The target is the putative N-acetyltransferase YjaB: MIRPFEYRDMECLLSIWLSASIKAHDFIDASYWQSHTKMMRNVYIPASVTYVIEGSSGVQGFYSLMSDQLAALFVDPAHQGKGLGKQLIGHAKLLRNELKLAVYKANTPSVAFYQSQGFKWVKEQSDPQTGCVEYLMTWRRRIPIPFKN

The starting design is a 92-residue minibinder: MEELRDFLSPPREGDPDGGYERARRFFRALKRAGVRDNRDLREFLREAAREDPDFREAAEELVAFFGRYPDASIDAAEEIFLRDLAYFGRQQ

Structure prediction before any mutation:
């Protein structure tokens, strides 16, 4: 079940974000992600529109929006491979006509996932904090093409 | 000060955009108030941290964040922060 984030979820959300970030990004030191935990807790998550996906064991994943940017989407590594990411993206698409995101080029599985969800590559750019190349990707709700008269 | 509190507060009911637009409004208010560079910005944030205990930790994190760019103009500081805010999680 997908529901709005509540502040009692914060520590579980941060644990998911940290473990998933480390697992997905072996080309970046784990200490980088650890050092950003306070900024996540005190600034980014409180300022975002965040939804969690909850199973029988509790919160298993989340996504965060900043306007039309999908600023974060993460699934607990223990629950990956079960379609939770697709459910979260589907819910975000209900809220927006366009979504934009950045994903590291070296995170090949996530690039493939977003392509499978209808996101298109727009450009690559360098993340100044890590020096790693990232892809900017966008999804836009399609409007049916009118019939020709 | 009001715009900073608005940015750092949870999104209100019926506000689908969250804090991104509120951060833009905060920077516009700073520029109208004559803040020209990152030194002025960090001093404002330090004062906000002293004045409001509810936002002290957030304000201190922002001071540290902008401390990485000590020579930035207010426009450069805004650009750096808004980019980071838009993509803060760096997708799984």
């Amino acid at each position: 079940m997908i529901r709005p984030f509540e502040y009692r979820d914060m520590e579980c959300l941060l644990s998911i974000w940290l473990s998933a970030s480390i697992k997905a990004h072996d080309f970046i030191d784990a200490s980088y992600w650890q050092s950003h935990t306070k900024m996540m807790r005190n600034v980014y998550i409180p300022a975002s529109v965040t939804y969690v996906i909850e199973g029988s064991s509790g919160v298993q994943g989340f996504y965060s929006l900043m306007s039309d940017q999908l600023a974060a989407l993460f699934v607990d590594p223990a629950h990956q491979g079960k379609g939770l990411g697709k459910q979260l993206i589907g819910h975000a698409k209900l809220l927006r006509n366009e979504l934009k995101l950045a994903v590291y080029k070296a995170n090949t599985p996530s690039v493939a996932f977003y392509q499978s969800q209808g996101f298109k590559w727009v450009k690559e750019q360098s993340d100044p904090q890590t020096g790693c190349v990232e892809y900017l990707m966008t999804w836009r709700r399609r409007i049916p093409i009118p019939f020709k008269n | 000060m009001e715009e900073l509190r608005d940015f750092l507060s949870p999104p209100r009911e019926g506000d689908p955009d969250g804090g991104y637009e509120r951060a833009r409004r905060f920077f516009r208010a700073l520029k109208r108030a004559g803040v020209r560079d990152n030194r002025d910005l960090r001093e404002f944030l330090r004062e906000a941290a002293r004045e409001d205990p509810d936002f002290r930790e957030a304000a201190e994190e922002l001071v540290a964040f902008f401390g990485r760019y000590p020579d930035a103009s207010i426009d450069a500081a805004e650009e750096i922060f808004l980019r980071d805010l838009a993509y803060f999680g760096r997708q799984q």

The site on YjaB includes a helical stretch from S35 to A47, a largely hydrophobic pocket lined by M40, Y44, S64, A71 and A72, and a strand whose backbone offers hydrogen bonds around L73. Target N107, Y114 and the region from Q125 to E134 supply further partners. All structures and binding effects described here are predicted by computation, and none has been measured in a laboratory.

Mutations always refer to the binder. Each mutant is compared with the working design, the best one up to that point.

## Mutant 1

Q: What does P11A/Y20F/D84S/Q91S do to the starting design?

A: It is predicted to boost binding and becomes the working design. Binder A11 gains a backbone hydrogen bond with target P46, F20 keeps target M66 but leaves S67, and S84 retains the hydrogen bond to target Y44 while dropping that to Q129. In the binder's tail, S91 gives up most of glutamine's network but still bonds to the target L73 backbone. No single mutation can be credited.

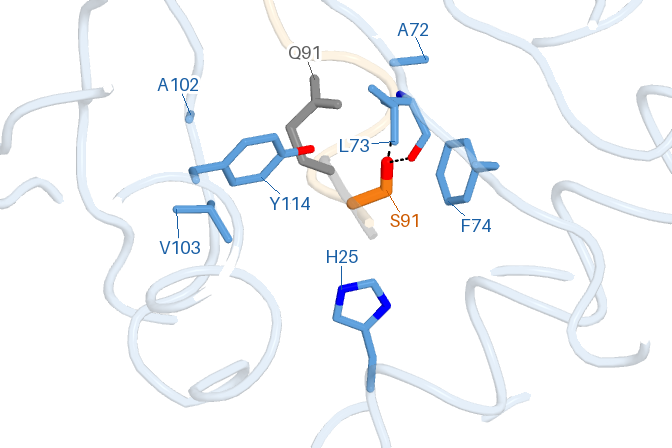
Q91S near target L73, F74 and Y114, with the old side chain gray, the new one orange and target residues blue. Throughout, dashed lines are the polar contacts of just the one model drawn; some don't hold up in repeat predictions, and the text doesn't count them.

## Mutant 2

Q: How does R12G/L62Q/R83K fare?

A: The modelled interaction gets much weaker. Binder position 12, in a loop, loses only a glancing contact with target V49, Q62 still meets target V43, and K83 preserves arginine's contacts, including the salt bridge to target E134. Binder F7 leaves target V43 and A47, but the contacts hardly explain so large a drop.

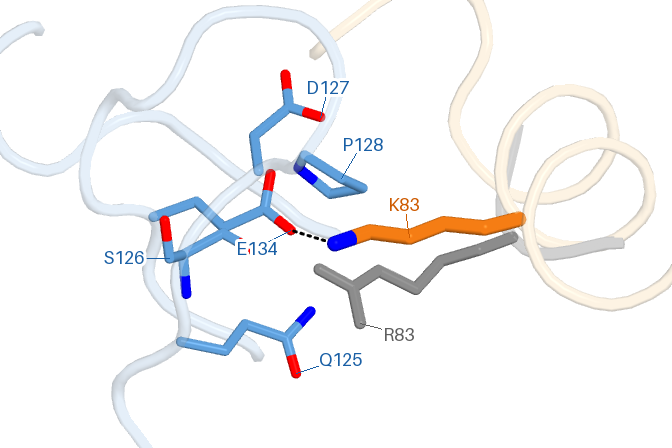
R83K beside target S126, P128 and E134.

## Mutant 3

Q: What follows from F7I/R68L/L85F/F88Y?

A: This set is expected to reduce affinity sharply. Binder I7 loses target V43, and L68 cannot make arginine's hydrogen bond to target H36. Binder F85 adds target A47, while Y88 hydrogen-bonds to target S48 and S64. Those bonds may not repay the cost of burying a hydroxyl, though any of the mutations could contribute.

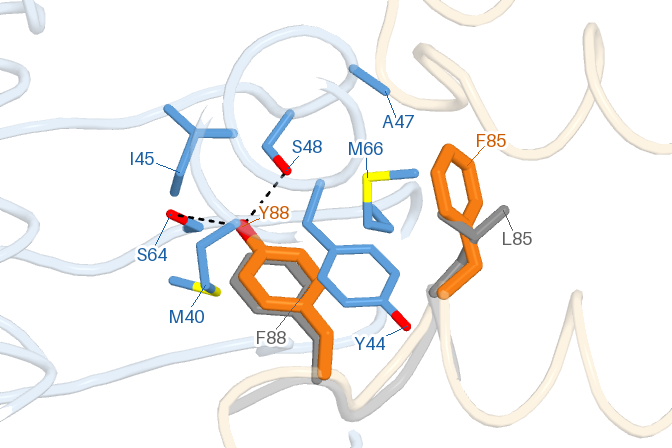
F88Y and L85F among target Y44, S48, S64 and M66.

## Mutant 4

Q: What happens with S84M alone?

A: It is predicted to diminish binding. In binder helix 5, methionine lies against target Y44 and Q129 but loses serine's hydrogen bond to Y44. The backbone bond between binder F88 and target A71 also disappears. A polar partner for the tyrosine appears more useful here than extra hydrophobic surface.

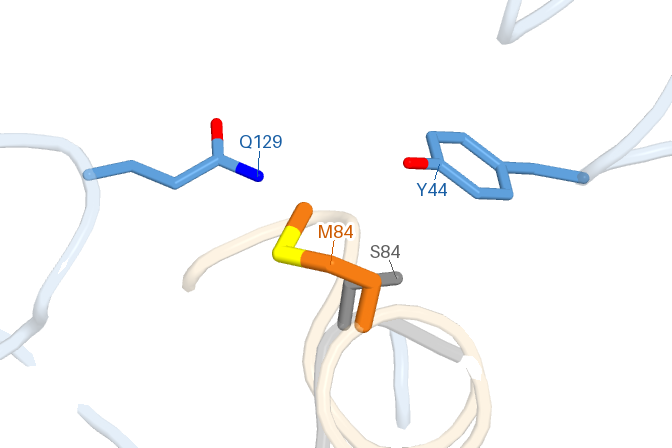
S84M next to target Y44 and Q129.

## Mutant 5

Q: Where does E61A/A64E/I80L land?

A: It comes out ahead in the prediction, and all three mutations are carried forward. In binder helix 4, A61 keeps target K38 and M39, while E64 forms a new salt bridge with that lysine. In helix 5, L80 reaches target P128. Recruiting positions that had no steady contact plausibly explains the gain, although their effects are not separated.

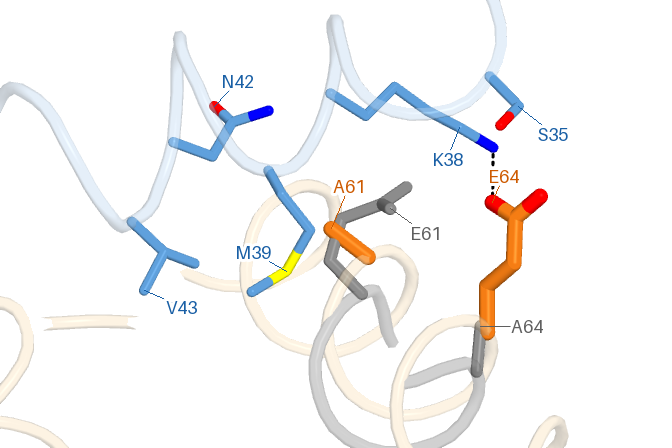
E61A and A64E facing target K38, M39 and N42.

## Mutant 6

Q: What is the effect of E13R/F81W/L85V/F88Y?

A: The modelled interaction weakens. Binder R13 loses target V49, W81 keeps target V43, and the shorter V85 holds target M66 but no longer reaches Y44. Binder Y88 again bonds to target S48 and S64. Poorer hydrophobic contact around the pocket may be part of the cost.

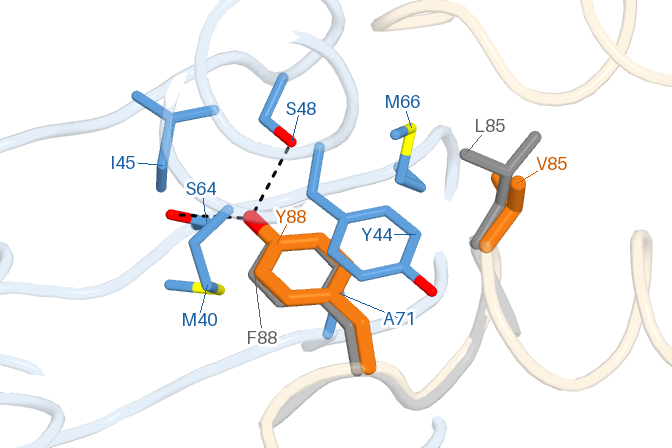
F88Y and L85V with target Y44, S48, S64 and M66.

## Mutant 7

Q: How does E64K/R83E/L85R/F88A compare?

A: It falls far behind in the prediction, and the binder cannot be placed reliably, so its new contacts are unknown. The old ones suggest why: charges are reversed opposite target K38 and E134, a charge replaces leucine beside target Y44 and M66, and the pocket loses its aromatic ring.

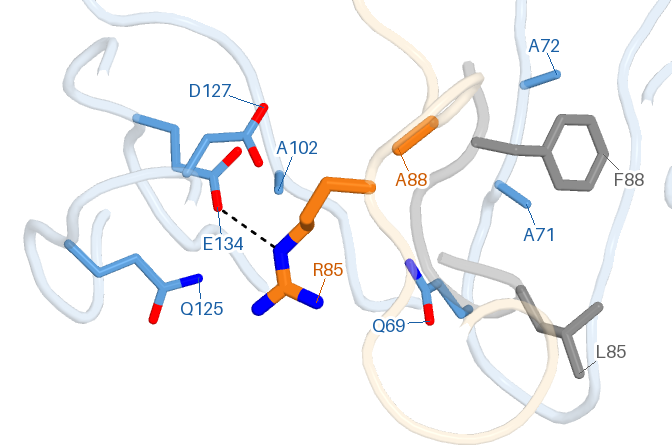
F88A and L85R, drawn with target Q69, A71 and A72.

## Mutant 8

Q: What does E13R/F20R/E64K change?

A: It is expected to reduce affinity. Binder R13 moves from target V49 to P4, and R20, in helix 2, keeps target M66 but loses S67 and Q69. Binder K64 forfeits the salt bridge to target K38 and only grazes S35. Like charges probably suit this spot poorly, though that mutation is not tested alone.

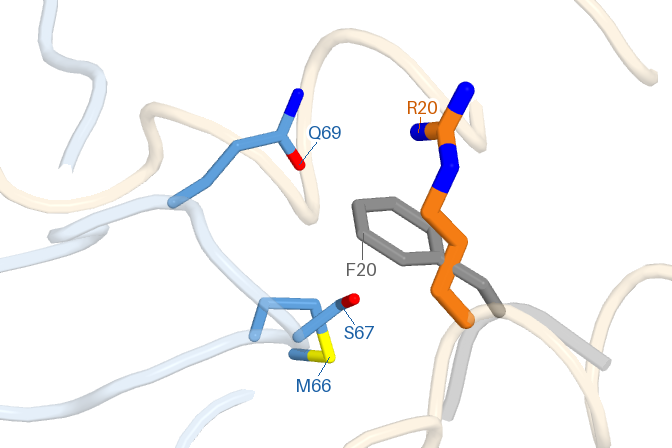
F20R beside target M66, S67 and Q69.

## Mutant 9

Q: What comes of R68H/F81Y/L85F?

A: These mutations are predicted to diminish binding. The shorter binder H68 loses the hydrogen bond to target H36, while Y81 stays on target V43. Binder F85 trades target Y44 for A47, hinting that a ring fits this position less well than leucine.

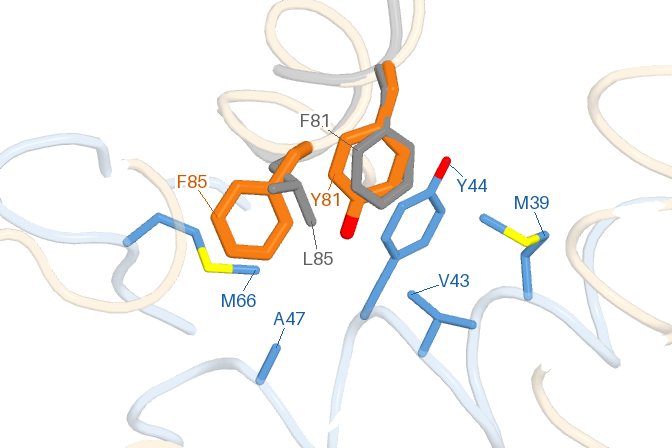
L85F and F81Y near target V43, Y44, A47 and M66.

## Mutant 10

Q: How does the design respond to P16E?

A: Predicted binding stays about the same, so the working design keeps proline. Neither side chain at this binder loop position makes lasting contact with the target, which probably explains the indifference.

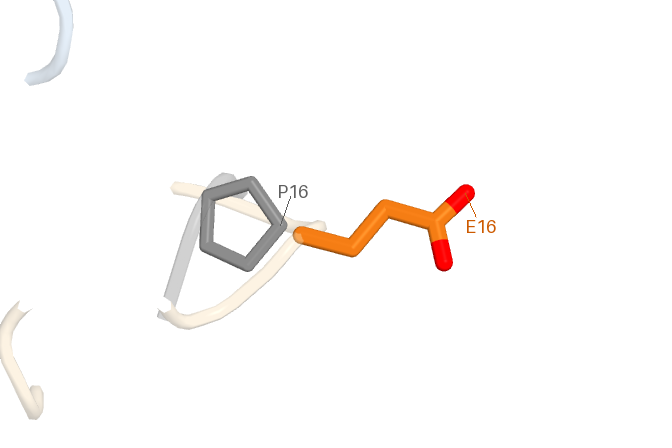
P16E, with no target residue close enough to draw.

## Mutant 11

Q: What does A58Q/R68Y/F88V do?

A: It is expected to reduce affinity greatly. Binder Q58 still meets target N42, but Y68 loses the bond to target H36. Binder V88 retains target M40 and Y44 while losing I45, S48, S64, A71 and A72. An underfilled pocket is a likely contributor, since valine is much smaller than phenylalanine.

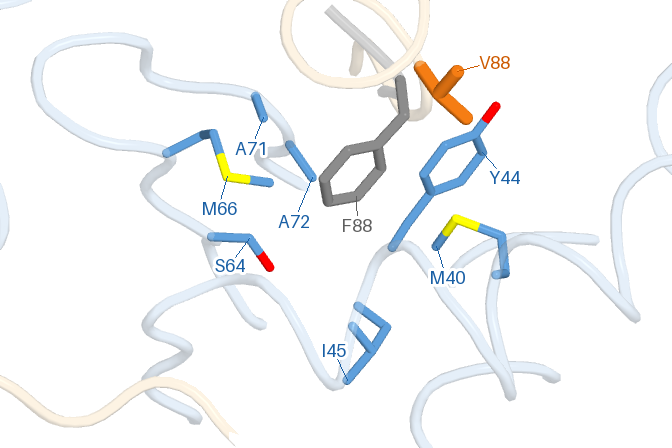
F88V among target M40, Y44, I45 and A71.

## Mutant 12

Q: How does F20I/S84K/F88M turn out?

A: It comes out behind in the prediction. Binder I20 only brushes target M66, and K84 hydrogen-bonds to target Y32 and Q129 instead of Y44. Binder M88 contacts just target Y44 and A71, suggesting that a flexible chain fills the pocket less fully than a flat ring.

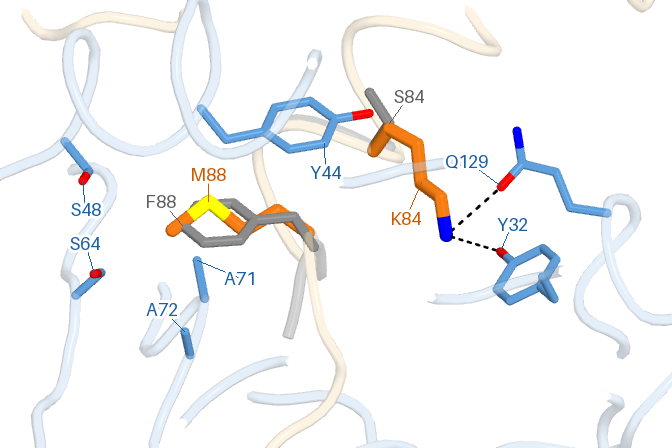
F88M and S84K with target Y32, Y44, A71 and Q129.

## Mutant 13

Q: What is the result of R90S alone?

A: It is expected to enhance affinity and joins the working design. The binder's arginine lies against target A102 and Y104 and forms salt bridges with D127 and E134. Serine gives these up, hydrogen-bonding instead to target Y114 and, through its backbone, to target N107. The smaller residue seems to let the tail settle differently, in a fit worth more than the salt bridges.

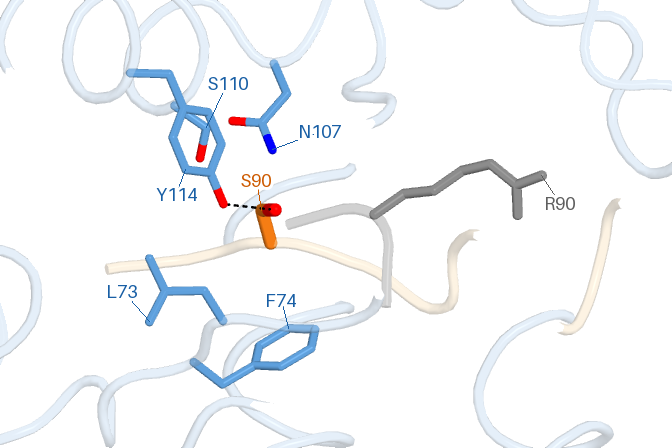
R90S near target N107, S110 and Y114, with the old binder laid onto the new pose.

## Mutant 14

Q: Where does E13D/G19A/A61Q/L85I stand?

A: The modelled interaction gets weaker. Binder D13 keeps a salt bridge with target R96 but loses V49, and A19 gains a backbone bond to target S67. Binder Q61 keeps alanine's partners, while I85 loses target M66. The salt bridge from binder E64 to target K38 also goes, so several losses may add up.

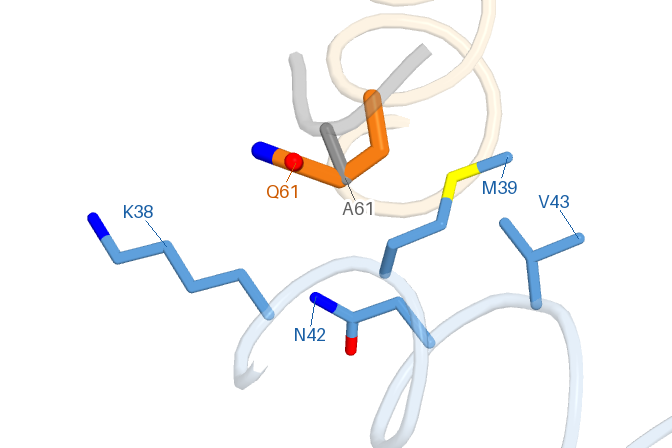
A61Q facing target K38, M39 and N42.

## Mutant 15

Q: What about P10F?

A: It is predicted to diminish binding. The binder's proline only skims target Y7 and P46, whereas phenylalanine rests against P46. The contacts do not explain the decline, but proline's rigid ring may help shape this loop.

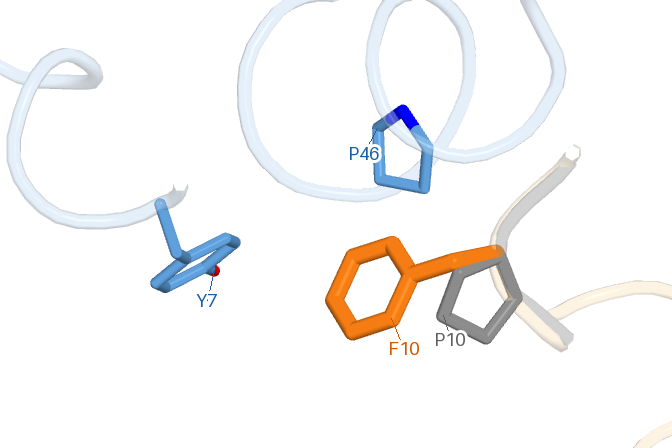
P10F beside target Y7 and P46.

## Mutant 16

Q: How does R12K/Y87H/S90R perform?

A: The prediction puts it behind the working design. Binder K12 remains marginal near target V49, and H87 keeps target A102 but loses V103 and Y104. Binder R90 regains its salt bridges at the expense of bonds to target N107 and Y114. This agrees with mutant 13, though the smaller ring at 87 may also matter.

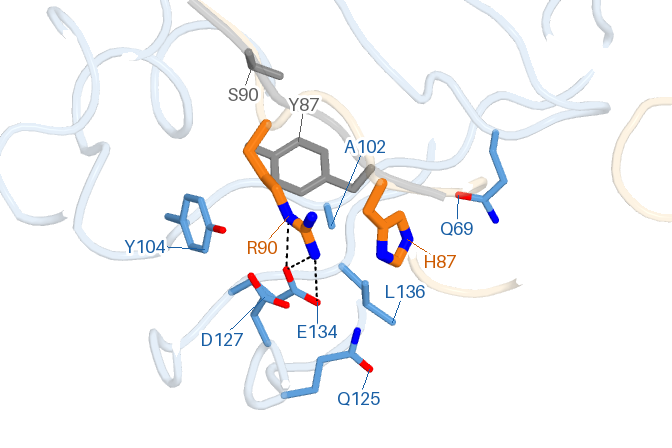
S90R and Y87H near target A102, Y104, D127 and E134.

## Mutant 17

Q: What effect does Y69Q have?

A: Expected affinity is essentially unchanged, and tyrosine is retained. This binder loop residue makes only a faint contact with target Q129, and glutamine makes no steady one, so little seems to be at stake.

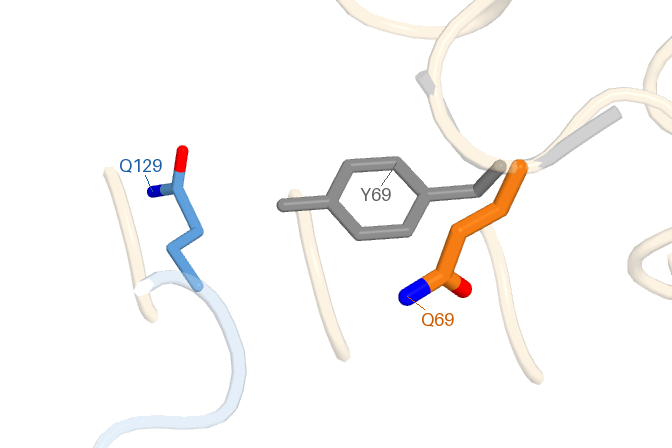
Y69Q near target Q129.

## The resulting design

The best design carries P11A/Y20F/E61A/A64E/I80L/D84S/R90S/Q91S. It comes out far ahead of the start in the prediction, and its interface is modelled with confidence.

Its sequence is: MEELRDFLSPAREGDPDGGFERARRFFRALKRAGVRDNRDLREFLREAAREDPDFREAAEALVEFFGRYPDASIDAAEELFLRSLAYFGSSQ

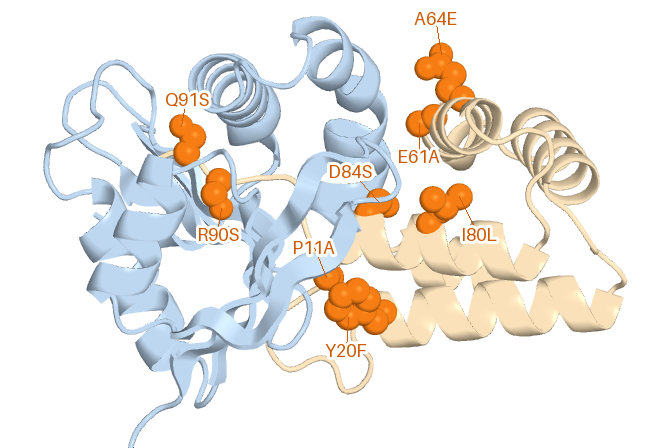
The whole final complex, with the target pale blue, the binder pale orange and side chains that differ from the start as orange spheres.

## What YjaB wants from a binder

The predictions favor a hydrophobic center, with binder F88 in the pocket formed by target M40, Y44, S64, A71 and A72, and binder L85 spanning target Y44 and M66. Every mutant replacing either falls behind, although always with other mutations present.

Single mutations give the clearest guidance. Serine is favored over methionine at binder 84, where it bonds to target Y44, and over arginine at 90, where it bonds to target Y114. Proline is favored over phenylalanine at 10. Nearby in the tail, binder G89 and S91 flank position 90 and pair their backbones with the target strand.

Around this center, the favored design sets E64 against target K38, R68 against target H36 and R83 against target E134. Binder F7, F20, L80 and Y87 cover target V43, M66, P128 and Y104, respectively, while binder positions 16 and 69 tolerate the changes tried. The predictions argue against reversing the paired charges, putting a smaller or hydroxyl-bearing residue at binder 88, or trading the small hydrogen-bonding side chains at 84 and 90 for long ones.